# A nanobody against a HEPN domain protein

The target is a HEPN domain-containing protein from Candidatus Brocadiales. The site is mostly helical, with exposed leucines beside a stretch rich in lysines and acidic residues. All structures and binding effects here are computed predictions, not measurements.

Target sequence: MIGKDFLTFAKTICRNDDEAARRTAVSRSYYALFHEVRSIVISAGIRIEKDASAHMKLVRYLKETGKGGIDDAKLVGKKLEDLREIRNAADYDLDDTAFNSKNTCALQYALAESSRNKLLSINNADLKRGLVAYARSVREY

Starting nanobody, numbered sequentially along the chain: QVQLVESGGGLVQAGGSLRLSCAASGFSIKDDIMYWYRQAPGKEREWVAAINHDGSITEYADSVKGRFTISRDNAKNTVYLQMNSLKPEDTAVYYCYVMDGGKYWGQGTQVTVSA

Here is the predicted structure of the unmutated complex.
């Protein structure tokens, strides 16, 4: 199973009549991008913990690699962070009326899809080199 | 710094129209979902409309669907809300909102619809 599989599932339920299903689509859309980023970072030889710290570590790595000259990595890092925030709202803010709309939840799916496409458009060798350079600069390589 | 500034609010009679603008600075909106929210006196802030990065997807709260139109001009870094067939129930402060590596709200613009 890969991160794309979460995105495929989120697409099927992001306009569901059931609000709980729509909120689930928002969460799966975040985790689709999260796992795609995590796979790339791990494949570069960077350790990612199997706990809650992983979320902010991946965001930090993308943002800092982007500041180092790969602007699209910074963009993806910002979108990963934004998707995490809306996932937190979907999971914890049960009174947030934004989730009453099928199409508002579908917008979060679309953001995750476009962000994944942006991630995959980055030259893989350049991205991994930038990730490793940042990891070394903070003594995490 | 990221800043959102709304304008175009005012007093209008029921059945009238207004066009709100939200000018963004300190970042480009071209990659963001943009939102309108509103808050009536004594009520919680509620979502009104959203538009994806290129305008291909627009969404509306049921209470405004068919009357309001969200649009964007990425070259001007601006989002719009065209409000038609206004009702007294539309009276509120209208806020522009974006997530761009953080949560950013405009200061709001007052819309008042008289009977």
């Amino acid at each position: 199973m890969i991160g794309k599989d979460f995105l495929t599932f989120a697409k099927t339920i992001c306009r569901n009549d059931d609000e709980a299903a729509r909120r689930t689509a928002v969460s799966r859309s975040y985790y689709a991008l999260f796992h795609e980023v995590r796979s790339i970072v791990i494949s570069a030889g960077i350790r990612i913990e199997k706990d809650a710290s992983a979320h902010m570590k991946l965001v930090r790595y993308l943002k800092e690699t982007g500041k180092g000259g790969i602007d699209d990595a910074k963009l993806v890092g910002k979108k990963l962070e934004d998707l995490r925030e809306i996932r937190n709202a979907a999971d914890y803010d049960l009174d947030d009326t934004a989730f009453n709309s099928k199409n508002t939840c579908a917008l979060q799916y679309a953001l995750a899809e476009s962000s994944r496409n942006k991630l995959l458009s980055i030259n893989n060798a350049d991205l991994k080199r930038g990730l490793v350079a940042y990891a070394r600069s903070v003594r995490e390589y | 710094q990221v800043q959102l500034v709304e304008s175009g609010g005012g007093l209008v009679q029921a059945g009238g129209s207004l066009r709100l603008s939200c000018a963004a600075s300190g970042f480009s909106i071209k990659d963001d979902i943009m939102y309108w929210y509103r808050q009536a006196p004594g009520k919680e802030r509620e979502w009104v409309a959203a538009i994806n990065h290129d305008g291909s997807i627009t969404e509306y709260a049921d209470s405004v669907k068919g009357r309001f139109t969200i649009s964007r001009d990425n070259a001007k870094n601006t989002v719009y809300l065209q409000m038609n067939s206004l009702k007294p129930e539309d009276t509120a402060v209208y806020y522009c909102y974006v997530m761009d590596g953080g949560k950013y709200w405009g200061q709001g613009t007052q819309v008042t619809v008289s009977a």

Initially, binder Ile33, Asn52 and Ile57 gather around target Leu107, and binder Tyr35 hydrogen-bonds to target Gln108. CDR3 faces the target's Lys78, Asp82 and Glu85. Each round makes substitutions in the parent, the best design so far.

## Round 1: Asp31Glu and Asp32Asn

With Asp31Glu and Asp32Asn in CDR1, the nanobody is predicted to bind more strongly. Glu31 stays against target Leu75, trading a backbone hydrogen bond to Lys79 for a salt bridge to Lys118. Asn32 gives up a salt bridge to target Lys79 but removes a negative charge near Asp82. Either could help, and both carry forward.

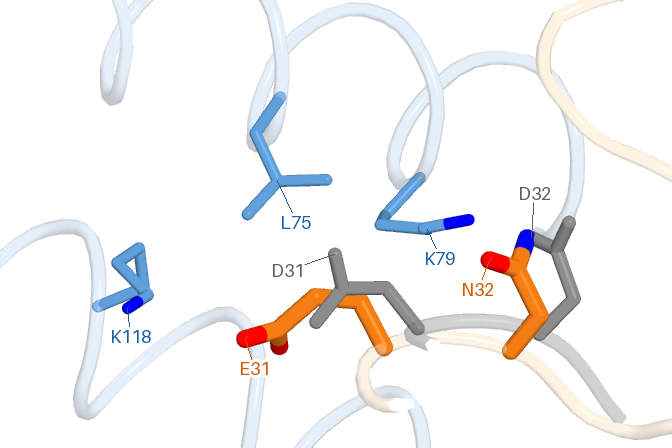
Asp31Glu and Asp32Asn beside target Leu75, Lys79 and Lys118, with old side chains gray, new ones orange and target residues blue. Only one of the repeated predictions is pictured each time, with dashes for its possible hydrogen bonds; the discussion ignores those that don't recur across predictions.

## Round 2: Ile57Val and Lys103Glu

For Ile57Val in CDR2 with Lys103Glu in CDR3, the prediction is much worse, with no reliable pose. Valine shortens a side chain resting on target Ala106 and Leu107, while glutamate reverses a charge near target Glu85. Lost packing and repulsion are both plausible.

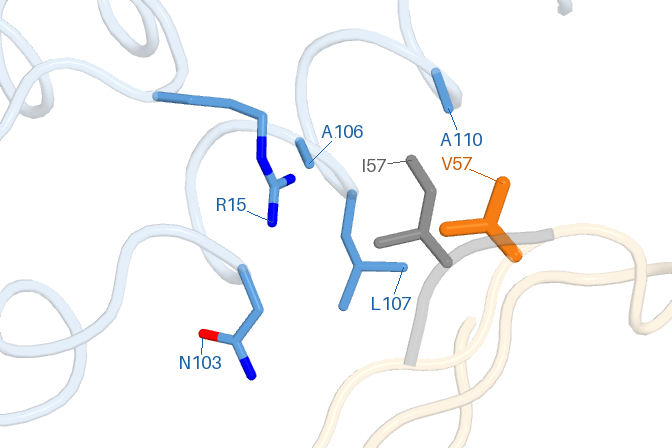
Ile57Val near target Ala106 and Leu107.

## Round 3: Met99Leu and Gly101Met

The computed verdict on Met99Leu with Gly101Met, both in CDR3, is strongly detrimental. In the parent, Met99 lies along target Asp82, Glu85 and Ile86, and the Gly101 backbone hydrogen-bonds to Asp82. The variant finds no convincing placement; branching at 99 or bulk at 101 could be responsible.

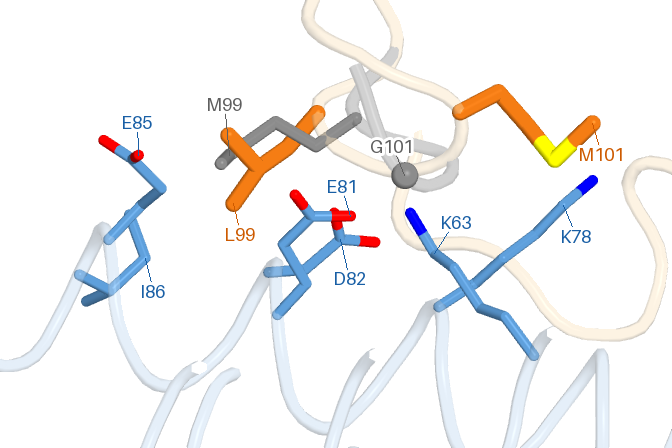
Met99Leu and Gly101Met laid onto the parent's pose, near target Asp82, Glu85 and Ile86.

## Round 4: Ile57Pro

Ile57Pro severely compromises predicted affinity, leaving the docking uncertain. Proline probably cannot cover target Ala106 and Leu107 as isoleucine does, and may also distort the CDR2 backbone.

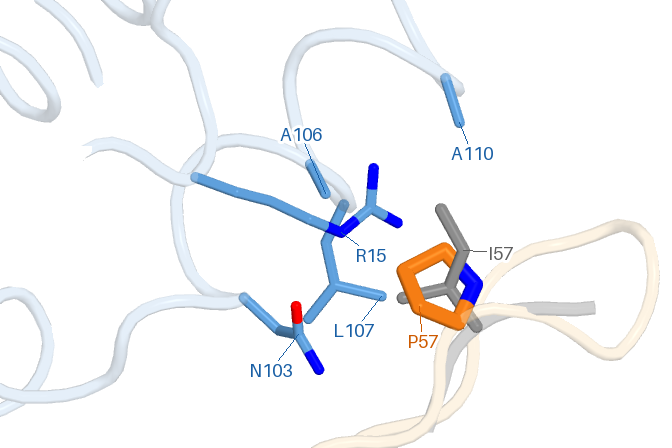
Ile57Pro laid onto the parent's pose, near target Ala106 and Leu107.

## Round 5: Ile51Thr and Ile57Ala

Ile51Thr with Ile57Ala, both in CDR2, is expected to be far inferior to the parent, and no dependable complex emerges. Ile51 only grazes target Leu107, whereas alanine at 57 removes most of a side chain covering Ala106 and Leu107. That makes Ala57 the likelier cause.

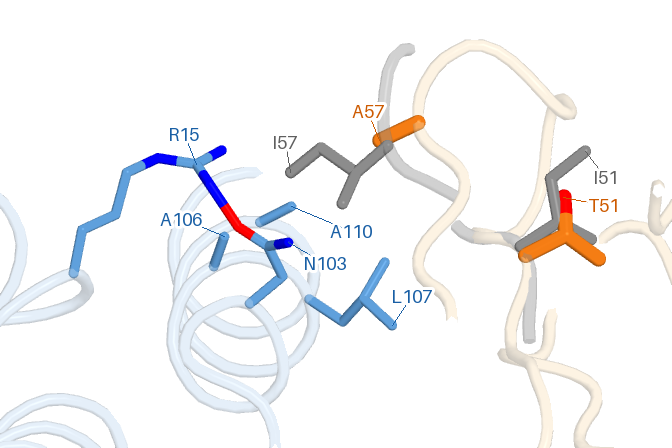
Ile51Thr and Ile57Ala near target Ala106 and Leu107.

## Round 6: His53Tyr

His53Tyr in CDR2 seems, in the model, to bind about as strongly as the parent. Histidine skims target Ala110 and Ser114; tyrosine settles against Ser114, and binder Asn32 gains a hydrogen bond to target Lys79. These contacts apparently add little, and His53 stays.

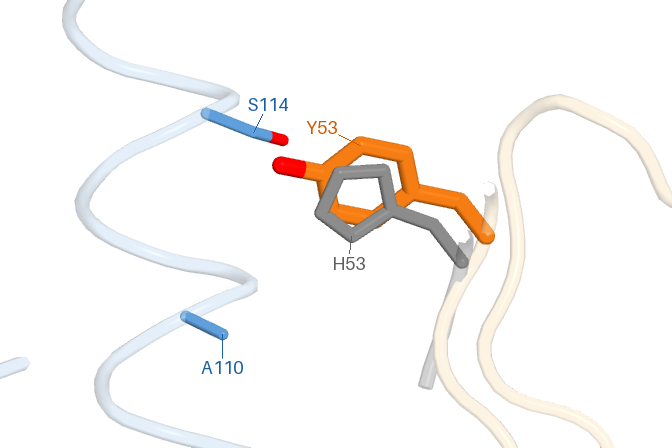
His53Tyr beside target Ala110 and Ser114.

## Round 7: Glu31Tyr

In a word, the prediction for Glu31Tyr is better. The salt bridge to target Lys118 disappears while the contact with Leu75 remains. An aromatic ring presumably covers that leucine well enough to outweigh an exposed ion pair. Tyr31 joins the parent.

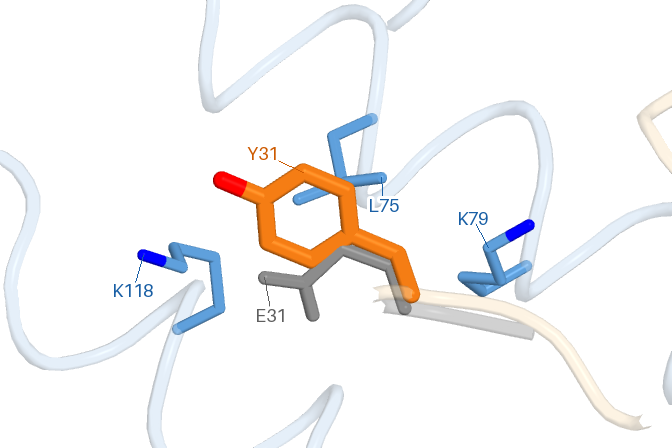
Glu31Tyr beside target Leu75, Lys79 and Lys118.

## Round 8: Gly101Gln

Gly101Gln is predicted to be highly detrimental, with no trustworthy binding mode. Glycine offers its backbone to target Asp82, and a side chain may crowd that approach or disfavor the loop shape it requires.

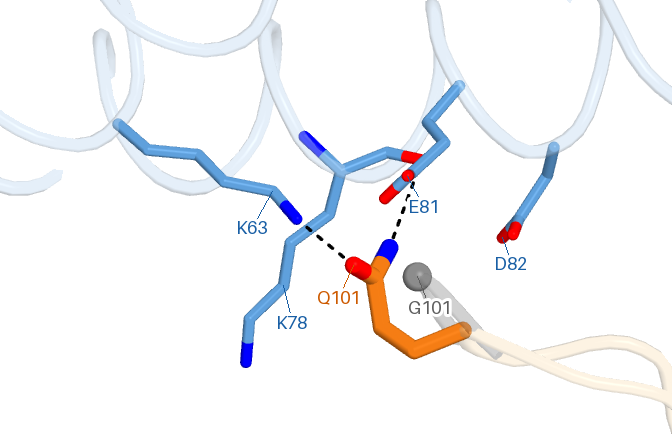
Gly101Gln near target Lys78, Glu81 and Asp82.

## Round 9: Ile57Tyr and Gly101Pro

With Ile57Tyr and Gly101Pro, computed affinity falls sharply and the pose is unresolved. Tyrosine may be too large for the spot over target Ala106 and Leu107, and proline has no backbone NH to offer target Asp82. Either could suffice.

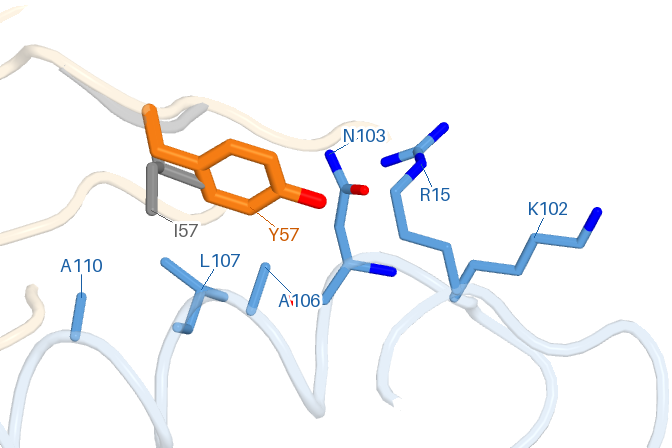
Ile57Tyr laid onto the parent's pose, near target Ala106 and Leu107.

## Round 10: Asn52Val and Met99His

Asn52Val with Met99His is expected to leave the binder far inferior, without a credible docking. Asn52 in CDR2 now only brushes target Leu107 and Ala110, though it may shape its loop. A rigid histidine may not follow target Asp82, Glu85 and Ile86 as methionine does. The two effects cannot be separated.

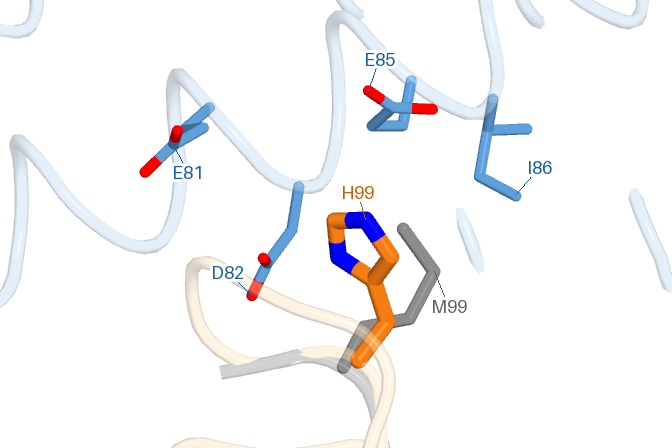
Met99His laid onto the parent's pose, near target Asp82, Glu85 and Ile86.

## Round 11: Tyr31Arg and Lys103Val

The Tyr31Arg and Lys103Val variant appears, by prediction, to bind much less strongly, and cannot be placed reliably. Arginine replaces the ring on target Leu75 with a positive charge near target lysines, while valine cannot keep binder Lys103's salt bridge to target Glu85. Both look unfavorable.

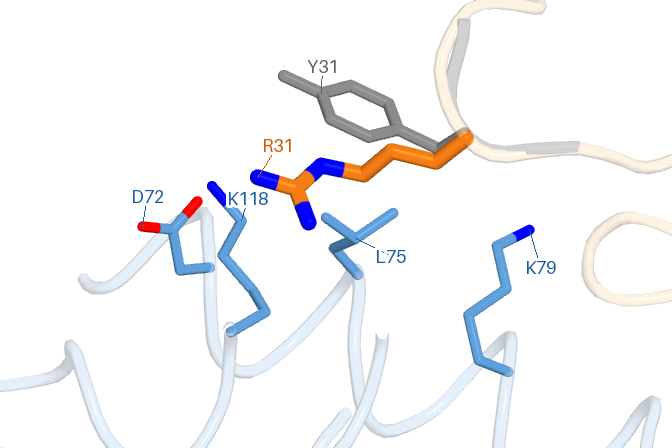
Tyr31Arg laid onto the parent's pose, near target Leu75, Lys79 and Lys118.

## Round 12: Asn32His

For Asn32His, the computed result is much worse, with no settled pose. Asn32 makes only glancing contact with target Lys79 and Asp82, so lost contacts do not explain this. The ring may simply not fit.

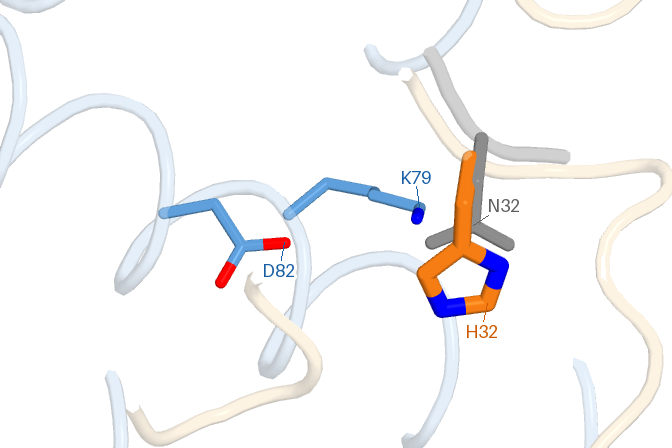
Asn32His beside target Lys79 and Asp82.

## Round 13: Ile51Thr

Ile51Thr alone is predicted to be inconsequential. Threonine, like isoleucine, sits at the fringe of target Leu107. This points to Ile57Ala as the cause in round 5, although the parent has since changed. Ile51 is retained.

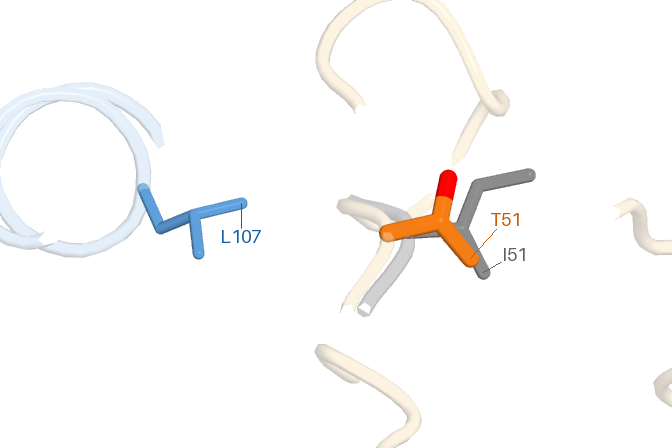
Ile51Thr near target Leu107.

## Round 14: Asn52Thr and Asp100Val

Asn52Thr with Asp100Val badly compromises modelled affinity and yields no clear pose. Despite lying near target Asp82, binder Asp100 in CDR3 forms salt bridges to target Lys78 and Lys79, which valine cannot do. That loss is the obvious suspect, but threonine at 52, near target Leu107 and Ala110, may contribute.

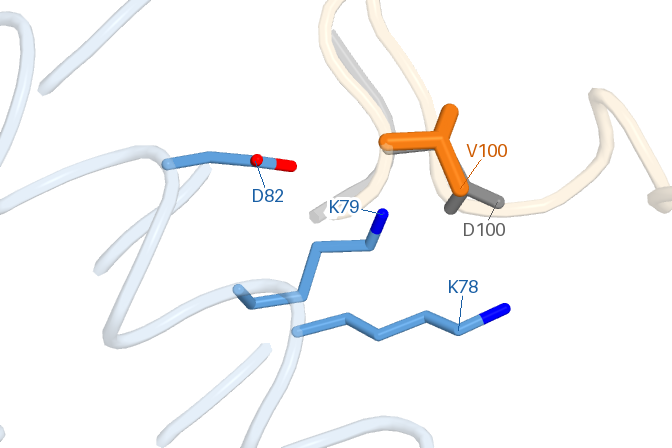
Asp100Val laid onto the parent's pose, near target Lys78, Lys79 and Asp82.

## Round 15: Glu59Asp

Glu59Asp in CDR2 is expected to make the binder superior to the parent. Aspartate keeps the hydrogen bond to target Ser101 and still rests against Asn103, but exchanges a hydrogen bond to Asn103 for one to the Thr104 backbone. Binder framework Trp47 now meets target Ser101, while binder Met99 leaves target Ile86. The shorter acid probably lets this edge sit more snugly, and it carries forward.

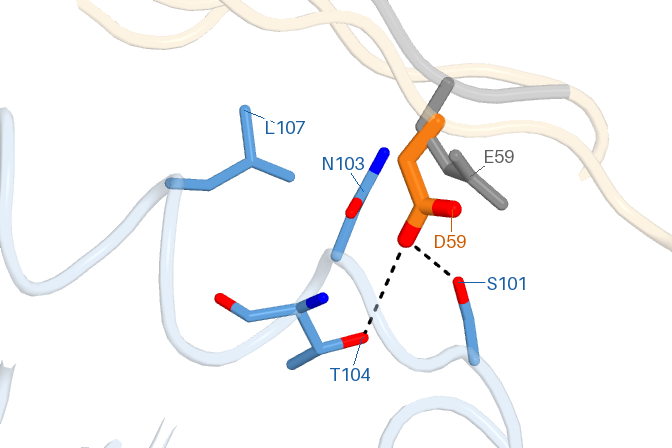
Glu59Asp beside target Ser101, Asn103 and Thr104.

## Round 16: Tyr31Gln

Tyr31Gln is predicted to bind less strongly than the parent. Glutamine still touches target Leu75 and adds a backbone hydrogen bond to Lys79, but binder Met99 loses contact with target Glu85. The new bond apparently cannot make up for the ring.

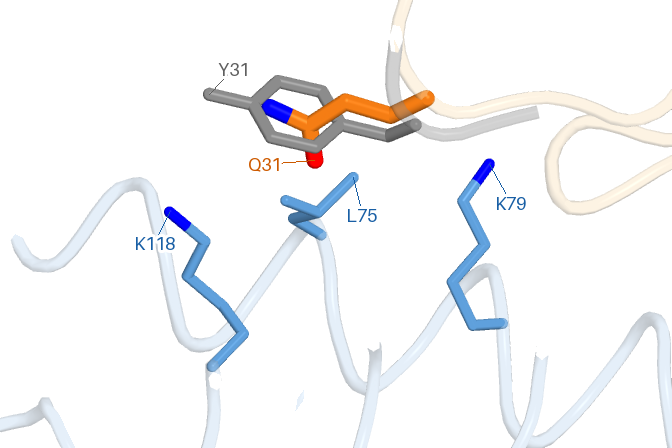
Tyr31Gln beside target Leu75, Lys79 and Lys118.

## Round 17: Tyr31Arg

For Tyr31Arg alone, the prediction is far worse. Arginine makes the same contacts as glutamine, and binder Met99 again leaves target Glu85, so contacts hardly explain the larger drop. Repulsion from target Lys79 and Lys118 is a reasonable inference. Arg31 could therefore account for round 11, leaving the cost of Lys103Val unknown.

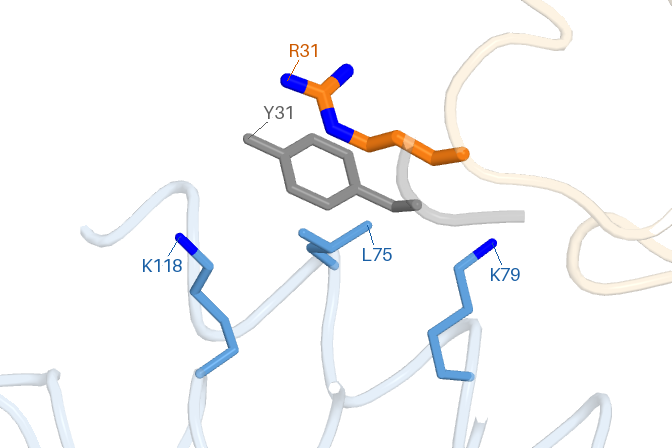
Tyr31Arg beside target Leu75, Lys79 and Lys118.

## What this target wants

The best design comes from round 15 and differs from the start by Asp31Tyr, Asp32Asn and Glu59Asp. It is predicted to bind far better than the starting nanobody, with a confidently modelled interface.

Final sequence: QVQLVESGGGLVQAGGSLRLSCAASGFSIKYNIMYWYRQAPGKEREWVAAINHDGSITDYADSVKGRFTISRDNAKNTVYLQMNSLKPEDTAVYYCYVMDGGKYWGQGTQVTVSA

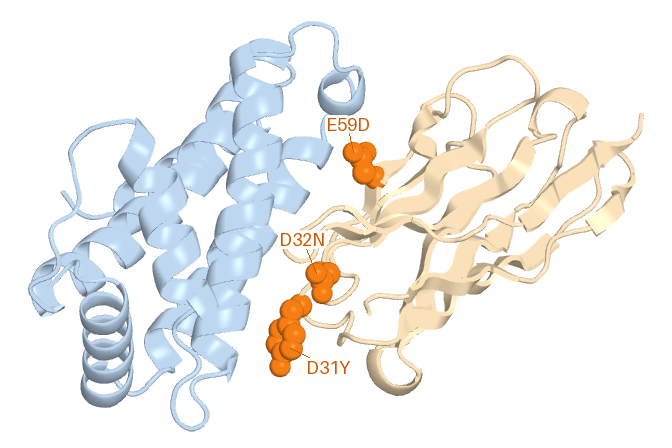
The final complex, with the target pale blue, the binder pale orange and side chains that differ from the start as orange spheres.

The predictions favor hydrophobic cover for the target's leucines: binder Tyr31 on Leu75, Ile57 on Ala106 and Leu107, and Ile33 on Leu107 and Leu111. At the polar edge they favor a short acid at binder position 59, bonding to target Ser101 and Thr104. Ile33 and the Tyr35 hydrogen bond to target Gln108 persist but are untested.

Across the charged stretch, the favored CDR3 keeps glycine at 101 for its backbone bond to target Asp82. It also keeps flexible Met99 along target Asp82 and Glu85, acidic Asp100 between target Lys78 and Lys79, and basic Lys103 against target Glu85, though these three are only ever changed in pairs with other positions.

The predictions argue against arginine or glutamine at binder position 31, histidine in place of Asn32, proline and probably smaller side chains at 57, and added bulk at 101. Positions 51 and 53 tolerate the one substitution tried at each, without predicted gain.